How does a binder grip a surface that is both greasy and charged? The site on this target, a DUF905 domain-containing protein from Enterobacteriaceae, mixes aromatic rings with arginines and acidic residues across strands and loops. Our binder is a nanobody, numbered sequentially along its chain. None of the designs has been made or tested; structures and binding effects alike are predictions.

Target: MTAQKEKGKSLLPAGPFTRQQAEYVTAAYRNIFIEDDQGSHFRLALRDADGRILWRAWNFEPEAGTGLNAYIRDYGIQQGPLSLPRS

Starting nanobody: EVQLQASGGGFVQPGGSLRLSCAASGYGFSTYMIGWFRQAPGKEREFVSAIGSGSGRKTYYADSVKGRFTISRDNSKNTVYLQMNSLRAEDTATYYCAPLGSGGYYVPYDDPAYWGQGTQVTVSS

Computed backbone of the complex, before any changes:
């Protein structure tokens, strides 16, 4: 049924997301990166083993989290089981 | 689905100005956030500016262009503009406009169809 006590809610809100939320995601997944980082504006990018972008969204996009959460579910590679980073 | 075409590039001296246009065809122009991006040779494409849809029309600017560039849109003409003032050599790039957000835009980021041909801006003395 489930390998863990039901996954929690989506990692990102459906719309725009904050830097703190993005940092949590990059800490949890090895293949997700903060890129084009200009301080107040940046993107999350999900990349494959060859470095090709599978998906991306900038932090201000109206539906950024919806698309990212779907790609993270299907292609995200979690960090090891050791610990979650401090937020 | 909206289709966007960037135009208005050219040669200009440092300190000069240019106005780029991003003209839409197809459906739904007024519902999309529209972004300007640029790519210099040998560099990755980077965010420049974006303008939201609706009456609020929130604007966003890369830190490197704040105070020099102004984005606007005219829904009666289905066009987004990027007014570029105080141009510098480092602004030289191919400029692209693309739809963001709304409508579940799933064309891969590296797909040329998403970006179009762009318009060249060259700032040189």
């Amino acid at each position: 049924m489930t390998a863990q006590k039901e996954k929690g809610k989506s990692l990102l809100p459906a719309g725009p997301f904050t830097r703190q939320q993005a940092e949590y995601v990059t800490a949890a997944y090895r293949n997700i990166f903060i890129e084009d980082d200009q301080g107040s504006h940046f993107r999350l990018a999900l990349r494959d083993a060859d470095g090709r972008i599978l998906w991306r969204a900038w932090n201000f996009e109206p539906e950024a989290g919806t698309g990212l959460n779907a790609y993270i579910r299907d292609y995200g590679i979690q960090q090891g089981p050791l610990s979650l980073p401090r937020s | 689905e909206v289709q966007l075409q960037a135009s208005g590039g050219g040669f200009v001296q440092p300190g000069g100005s240019l106005r780029l246009s991003c003209a839409a065809s197809g459906y739904g122009f007024s519902t999309y956030m529209i972004g300007w991006f640029r790519q210099a040779p040998g560099k990755e494409r980077e965010f420049v500016s974006a303008i939201g849809s609706g009456s609020g029309r929130k604007t966003y600017y890369a830190d490197s262009v704040k105070g020099r560039f102004t984005i606007s849109r005219d829904n009666s003409k289905n066009t987004v503009y990027l007014q570029m003032n105080s141009l510098r050599a480092e602004d030289t790039a191919t400029y692209y406009c693309a739809p963001l957000g709304s409508g579940g835009y799933y064309v891969p980021y590296d797909d040329p169809a998403y970006w179009g041909q762009g318009t060249q801006v060259t700032v040189s003395s």

At the start, nanobody framework residues F37, F47 and Y60 cover a patch formed by target H41, W58 and F60, while the CDR3 loop reaches toward target W55, R56 and E61. Every mutation is in the nanobody, and each trial is compared with the reference, the best design so far.

Problem 1. What happens when CDR3 receives L100I and Y109D?

Solution. The calculation strongly favors the pair, which becomes the reference. The pose shifts, and I100 touches target F60 as well as the E61 that leucine reached. Y109 lay against target R43, I53, R56 and W58, hydrogen-bonding to R43; D109 instead forms salt bridges with both arginines. Charge pairing and better packing are both plausible causes.

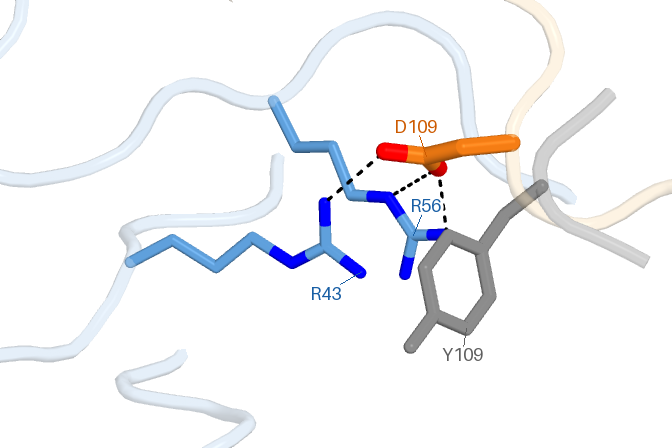
Y109D beside target R43 and R56, with the old side chain gray, the new one orange and target residues blue. Here and below, any dashes link polar atoms that lie close in one sampled model; only those that persist from model to model count as bonds in the text.

Problem 2. What follows from I100L, D109Y and D110N?

Solution. Much weaker binding is predicted, and no reliable pose emerges. The variant is the starting sequence plus D110N, so it gives up both aspartates of this stretch, probably a poor match for an arginine-bearing surface.

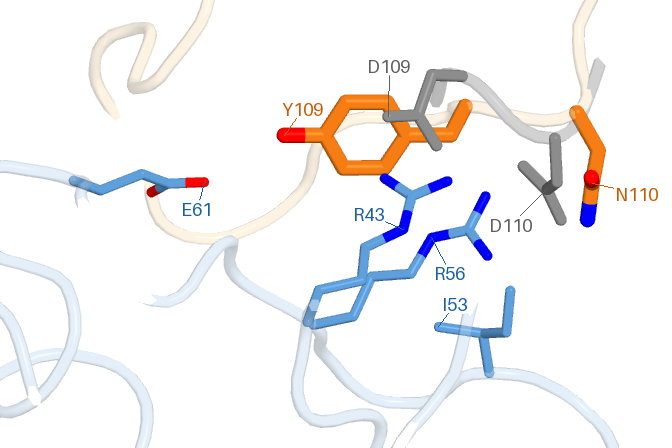
D109Y and D110N with target R43, I53, R56 and E61.

Problem 3. How do Y106N and V107M, neighbors in CDR3, fare?

Solution. This variant is predicted to bind more tightly and is the new reference. Y106 rested on target I53 and W55, whereas N106 has no steady contact, and position 107 has none before or after. The contacts do not explain the gain.

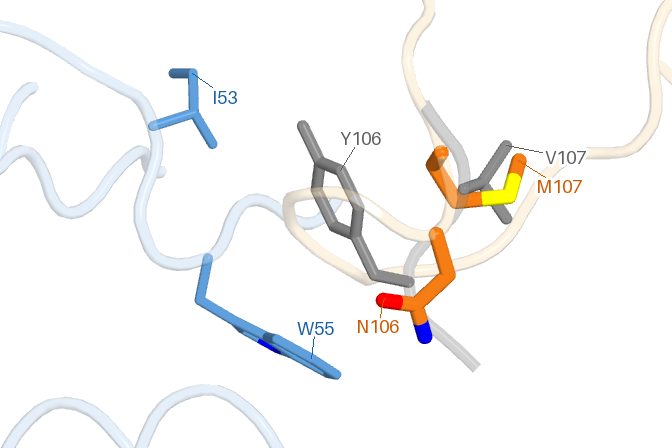
Y106N and V107M near target I53 and W55.

Problem 4. What about A50L in CDR2, with G103Y and Y105L in CDR3?

Solution. The set is heavily disfavored by the calculation, leaving no dependable pose. In the reference, A50 sits against target F60, G103 makes a backbone-to-backbone hydrogen bond with target R56, and Y105 grazes target I53. Enlarging the two small residues may crowd these close approaches.

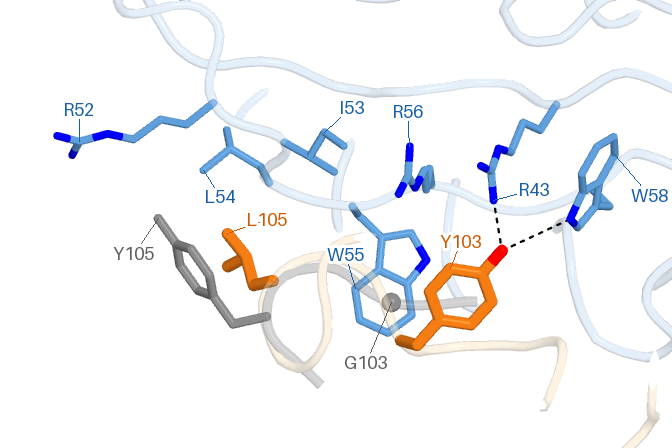
Y105L and G103Y with target R43, W58 and the stretch from R52 to R56.

Problem 5. Where do S102T, Y105F and D109R take us?

Solution. They lead to far weaker predicted binding and an uncertain pose. S102 had lain against target W55 and A57, with a hydrogen bond to E61. D109R puts a positive charge where an acid paired with target R43 and R56, so repulsion is a natural suspect, though it is not tested alone.

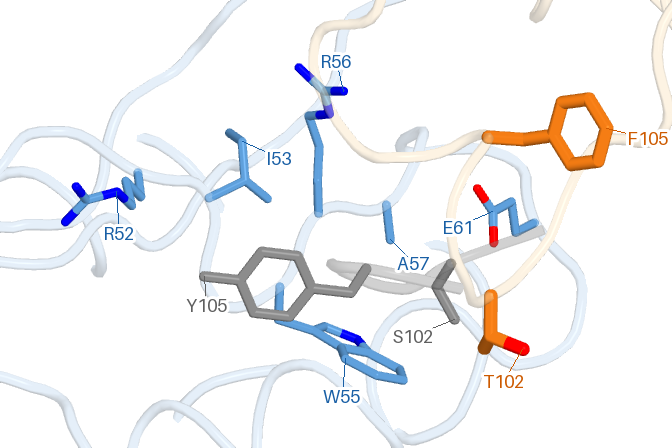
S102T and Y105F with target R52, I53, W55, R56, A57 and E61.

Problem 6. What is the effect of M33I in CDR1, together with I100L and G101T?

Solution. The calculation strongly disfavors them and cannot place the binder with confidence. M33 and I100 both contact target F60, while G101 skims target R56 and E61. The first two swaps stay hydrophobic but change branching, which suggests that shape may matter here.

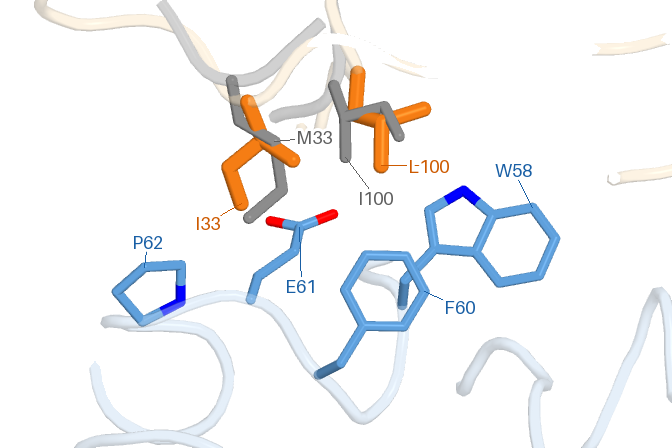
I100L and M33I around target W58, F60, E61 and P62.

Problem 7. How does the reference respond to Y105F and P112D?

Solution. It is predicted to bind more weakly. F105 only brushes target R52, I53 and L54, much as tyrosine brushed I53, and position 112 has no steady contact either way. Losing proline might loosen the loop, but the contacts offer no clear reason.

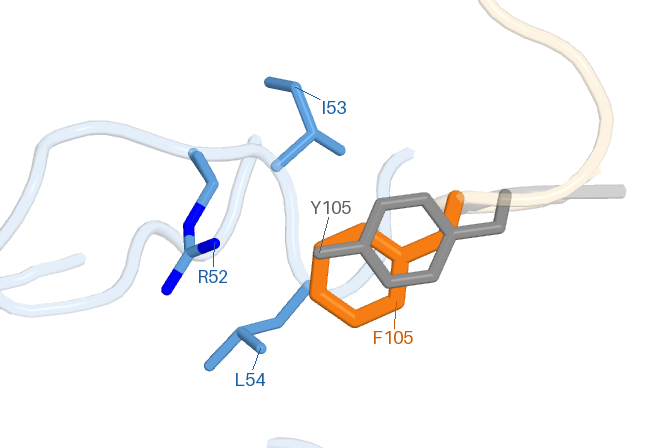
Y105F near target R52, I53 and L54.

Problem 8. What do I100Y and D110S do?

Solution. Predicted binding falls sharply, with no trustworthy pose. Tyrosine may be too large for the place isoleucine fills against target F60 and E61. Serine also removes a negative charge that lay just within reach of target R56.

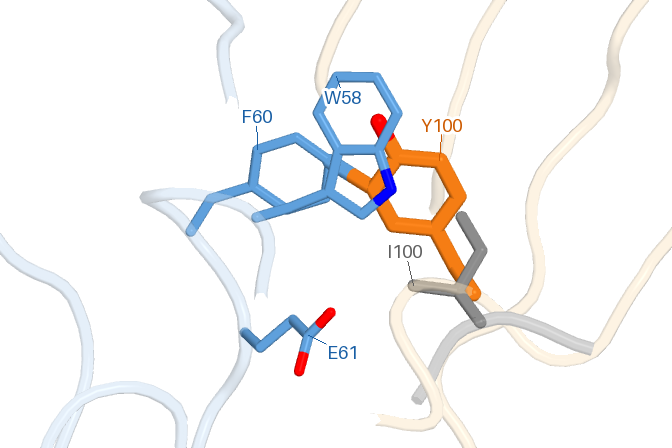
I100Y beside target W58, F60 and E61.

Problem 9. What comes of combining A50G, G103K and D109G?

Solution. The combination is strongly disfavored by the calculation. The pose moves, and all three positions lose their hold: 50 on target F60, 103 on the backbone of target R56, and 109 on both arginines. Removing an acid while adding lysine probably suits those arginines poorly.

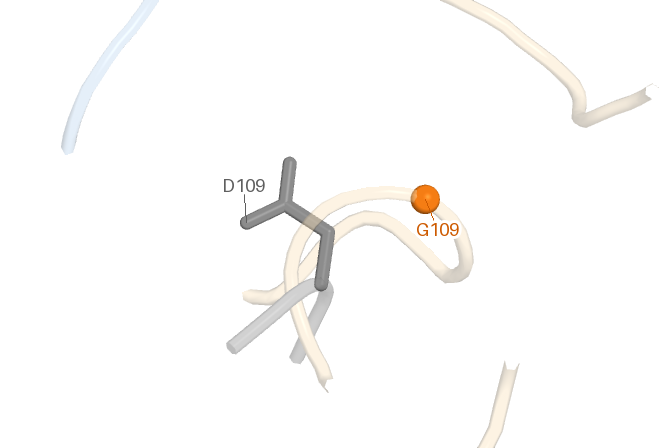
D109G, with no target residue close enough to be drawn.

Problem 10. How do M33Q and S102A compare with the reference?

Solution. They are predicted to bind far more weakly, and the pose is unresolved. Glutamine brings a polar amide to where methionine met the nonpolar rings of target F60 and P62. Alanine removes the serine hydroxyl near target W55, A57 and E61. Either change could be responsible.

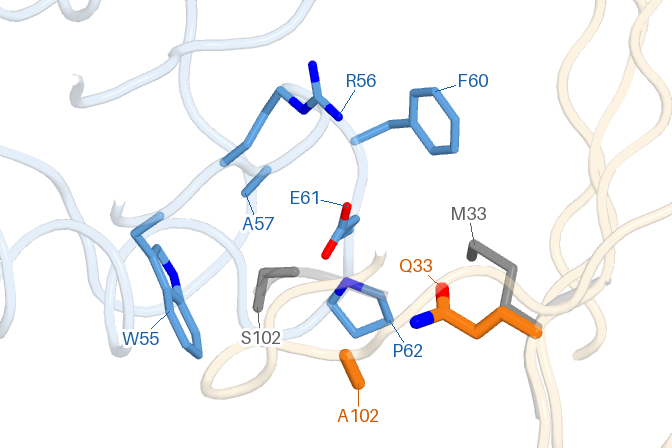
M33Q and S102A with target W55, R56, A57, F60, E61 and P62.

Problem 11. What if CDR3 takes G104Y and D109W?

Solution. The calculation disfavors this by a wide margin and finds no convincing pose. G104 lightly touched target I53, L54 and W55. Tryptophan at 109 cannot replace the salt bridges to target R43 and R56, a likely cost.

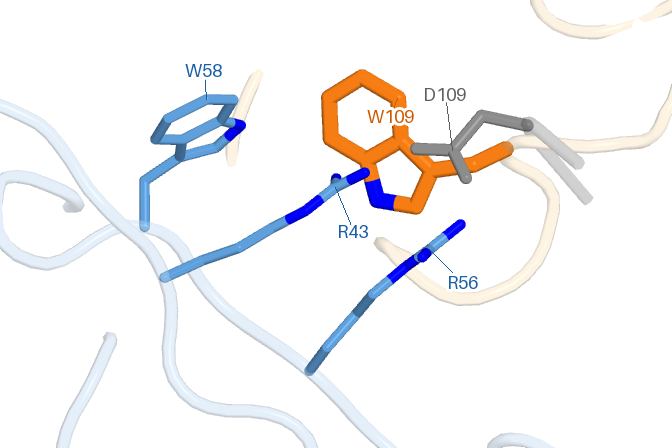
D109W beside target R43, R56 and W58.

Problem 12. What results from G101Y, S102Y and G104S?

Solution. Binding is predicted to be much weaker. S104 settles against target W55, but Y101 only grazes target E61, and Y102 trades serine's packing and hydrogen bond for glancing contact with target W55 and E61. Larger side chains here seem to buy no better fit.

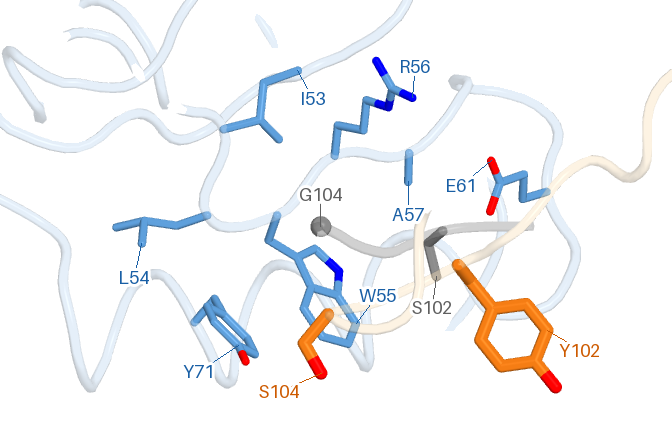
S102Y and G104S with target I53 through A57, E61 and Y71.

Problem 13. How does the design fare with N106Y and D109Y?

Solution. It is strongly disfavored, with no reliable computed pose. N106 had no steady contact to lose, whereas D109 had two salt bridges. Every replacement of D109 so far has fared badly, though always alongside other mutations.

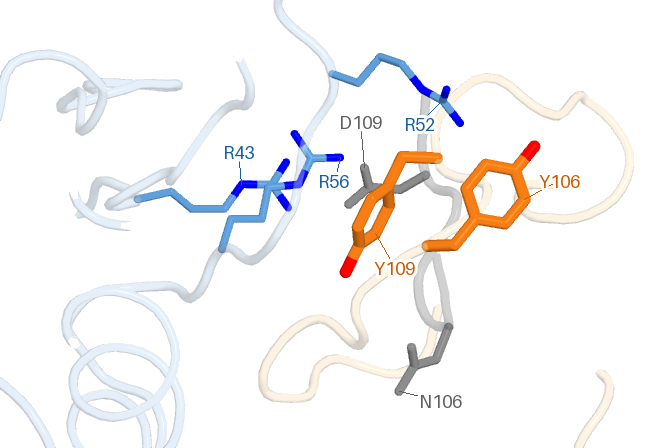
D109Y and N106Y near target R43, R52 and R56.

Problem 14. What should we expect from I100L with G103D?

Solution. Far weaker binding is predicted, again without a settled pose. Aspartate might seem to suit target R56, but G103 bonds to that residue's backbone, where glycine's flexibility may count for more than charge. Leucine may also forfeit the contact with target F60.

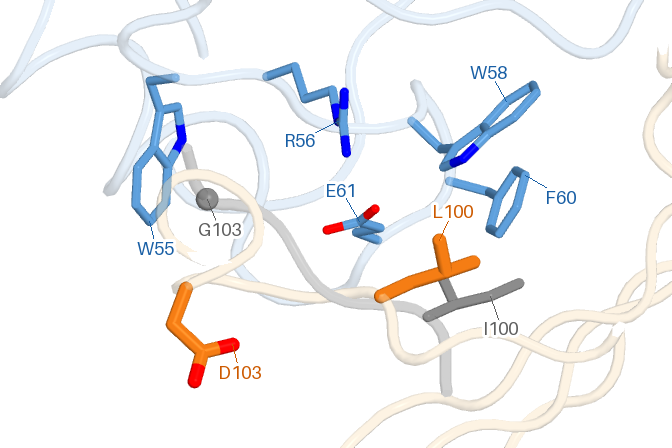
I100L and G103D with target W55, R56, W58, F60 and E61.

Problem 15. What happens with T31S in CDR1, plus G104R and Y105F?

Solution. This variant is predicted to bind much more tightly and becomes the reference. The pose shifts, and F105 lies against target W58. Nanobody N106 now contacts target W55 and pairs backbones with target R56, while framework D63 hydrogen-bonds to the backbone of target S40. D109 loses its bridge to target R43. Neither S31 nor R104 has a steady contact, yet Y105F was in disfavored variants in trials 5 and 7, so the gain may depend on the combination rearranging the loop.

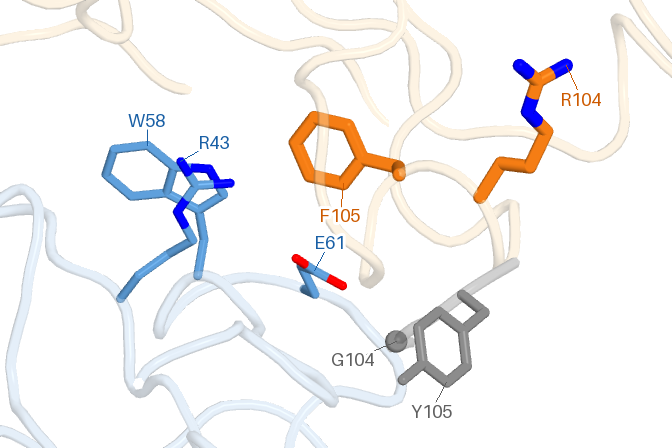
Y105F and G104R with target R43, W58 and E61.

Problem 16. What do F105Y and N106Y do in this setting?

Solution. The calculation disfavors them. Y105 leaves target W58 and merely skims W55. Y106 rests on target I53 and W55 but lacks asparagine's hydrogen bonds to target R56 and E61. Nanobody M107 and P108 also lose their packing, and the returning salt bridge from D109 to target R43 apparently does not compensate.

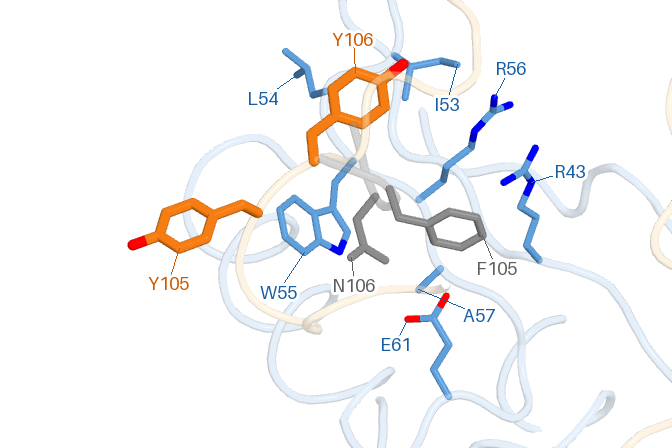
N106Y and F105Y with target R43, I53 through A57, and E61.

The best design is that of trial 15, strongly favored over the start and with a confidently predicted interface. It carries T31S, L100I, G104R, Y105F, Y106N, V107M and Y109D.

Final nanobody: EVQLQASGGGFVQPGGSLRLSCAASGYGFSSYMIGWFRQAPGKEREFVSAIGSGSGRKTYYADSVKGRFTISRDNSKNTVYLQMNSLRAEDTATYYCAPIGSGRFNMPDDDPAYWGQGTQVTVSS

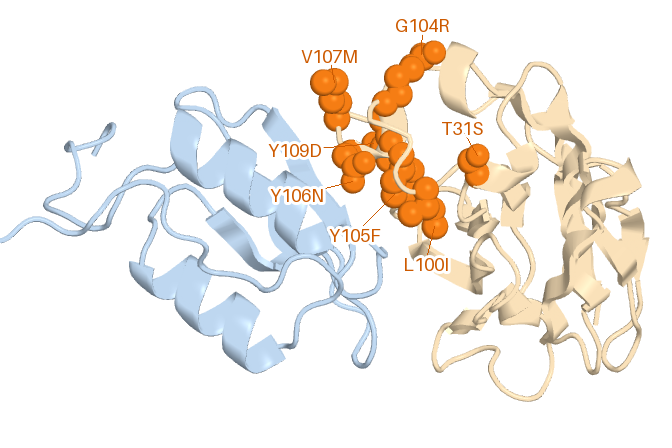
The final complex, with the target pale blue, the nanobody pale orange and side chains that differ from the start as orange spheres.

So what does this target want? The predictions favor hydrophobic cover for its aromatic patch: nanobody F37, F47 and F105 on target W58, and M33, F47, A50, Y60 and I100 around target F60. Nanobody M107 and P108 extend that cover to target W55 and I53. They also favor compact polar partners, with N106 bonding to target R56 and E61, and framework Y61 and D63 to target H41 and S40.

Aspartate at 109 is favored near the target's arginines, although its salt bridges are not among the final design's steady contacts. The predictions argue against replacing it, altering M33, A50 or I100, enlarging the small residues at 101 to 103, or restoring both tyrosines at 105 and 106. Since every trial changes several residues, these preferences remain inferences from combinations.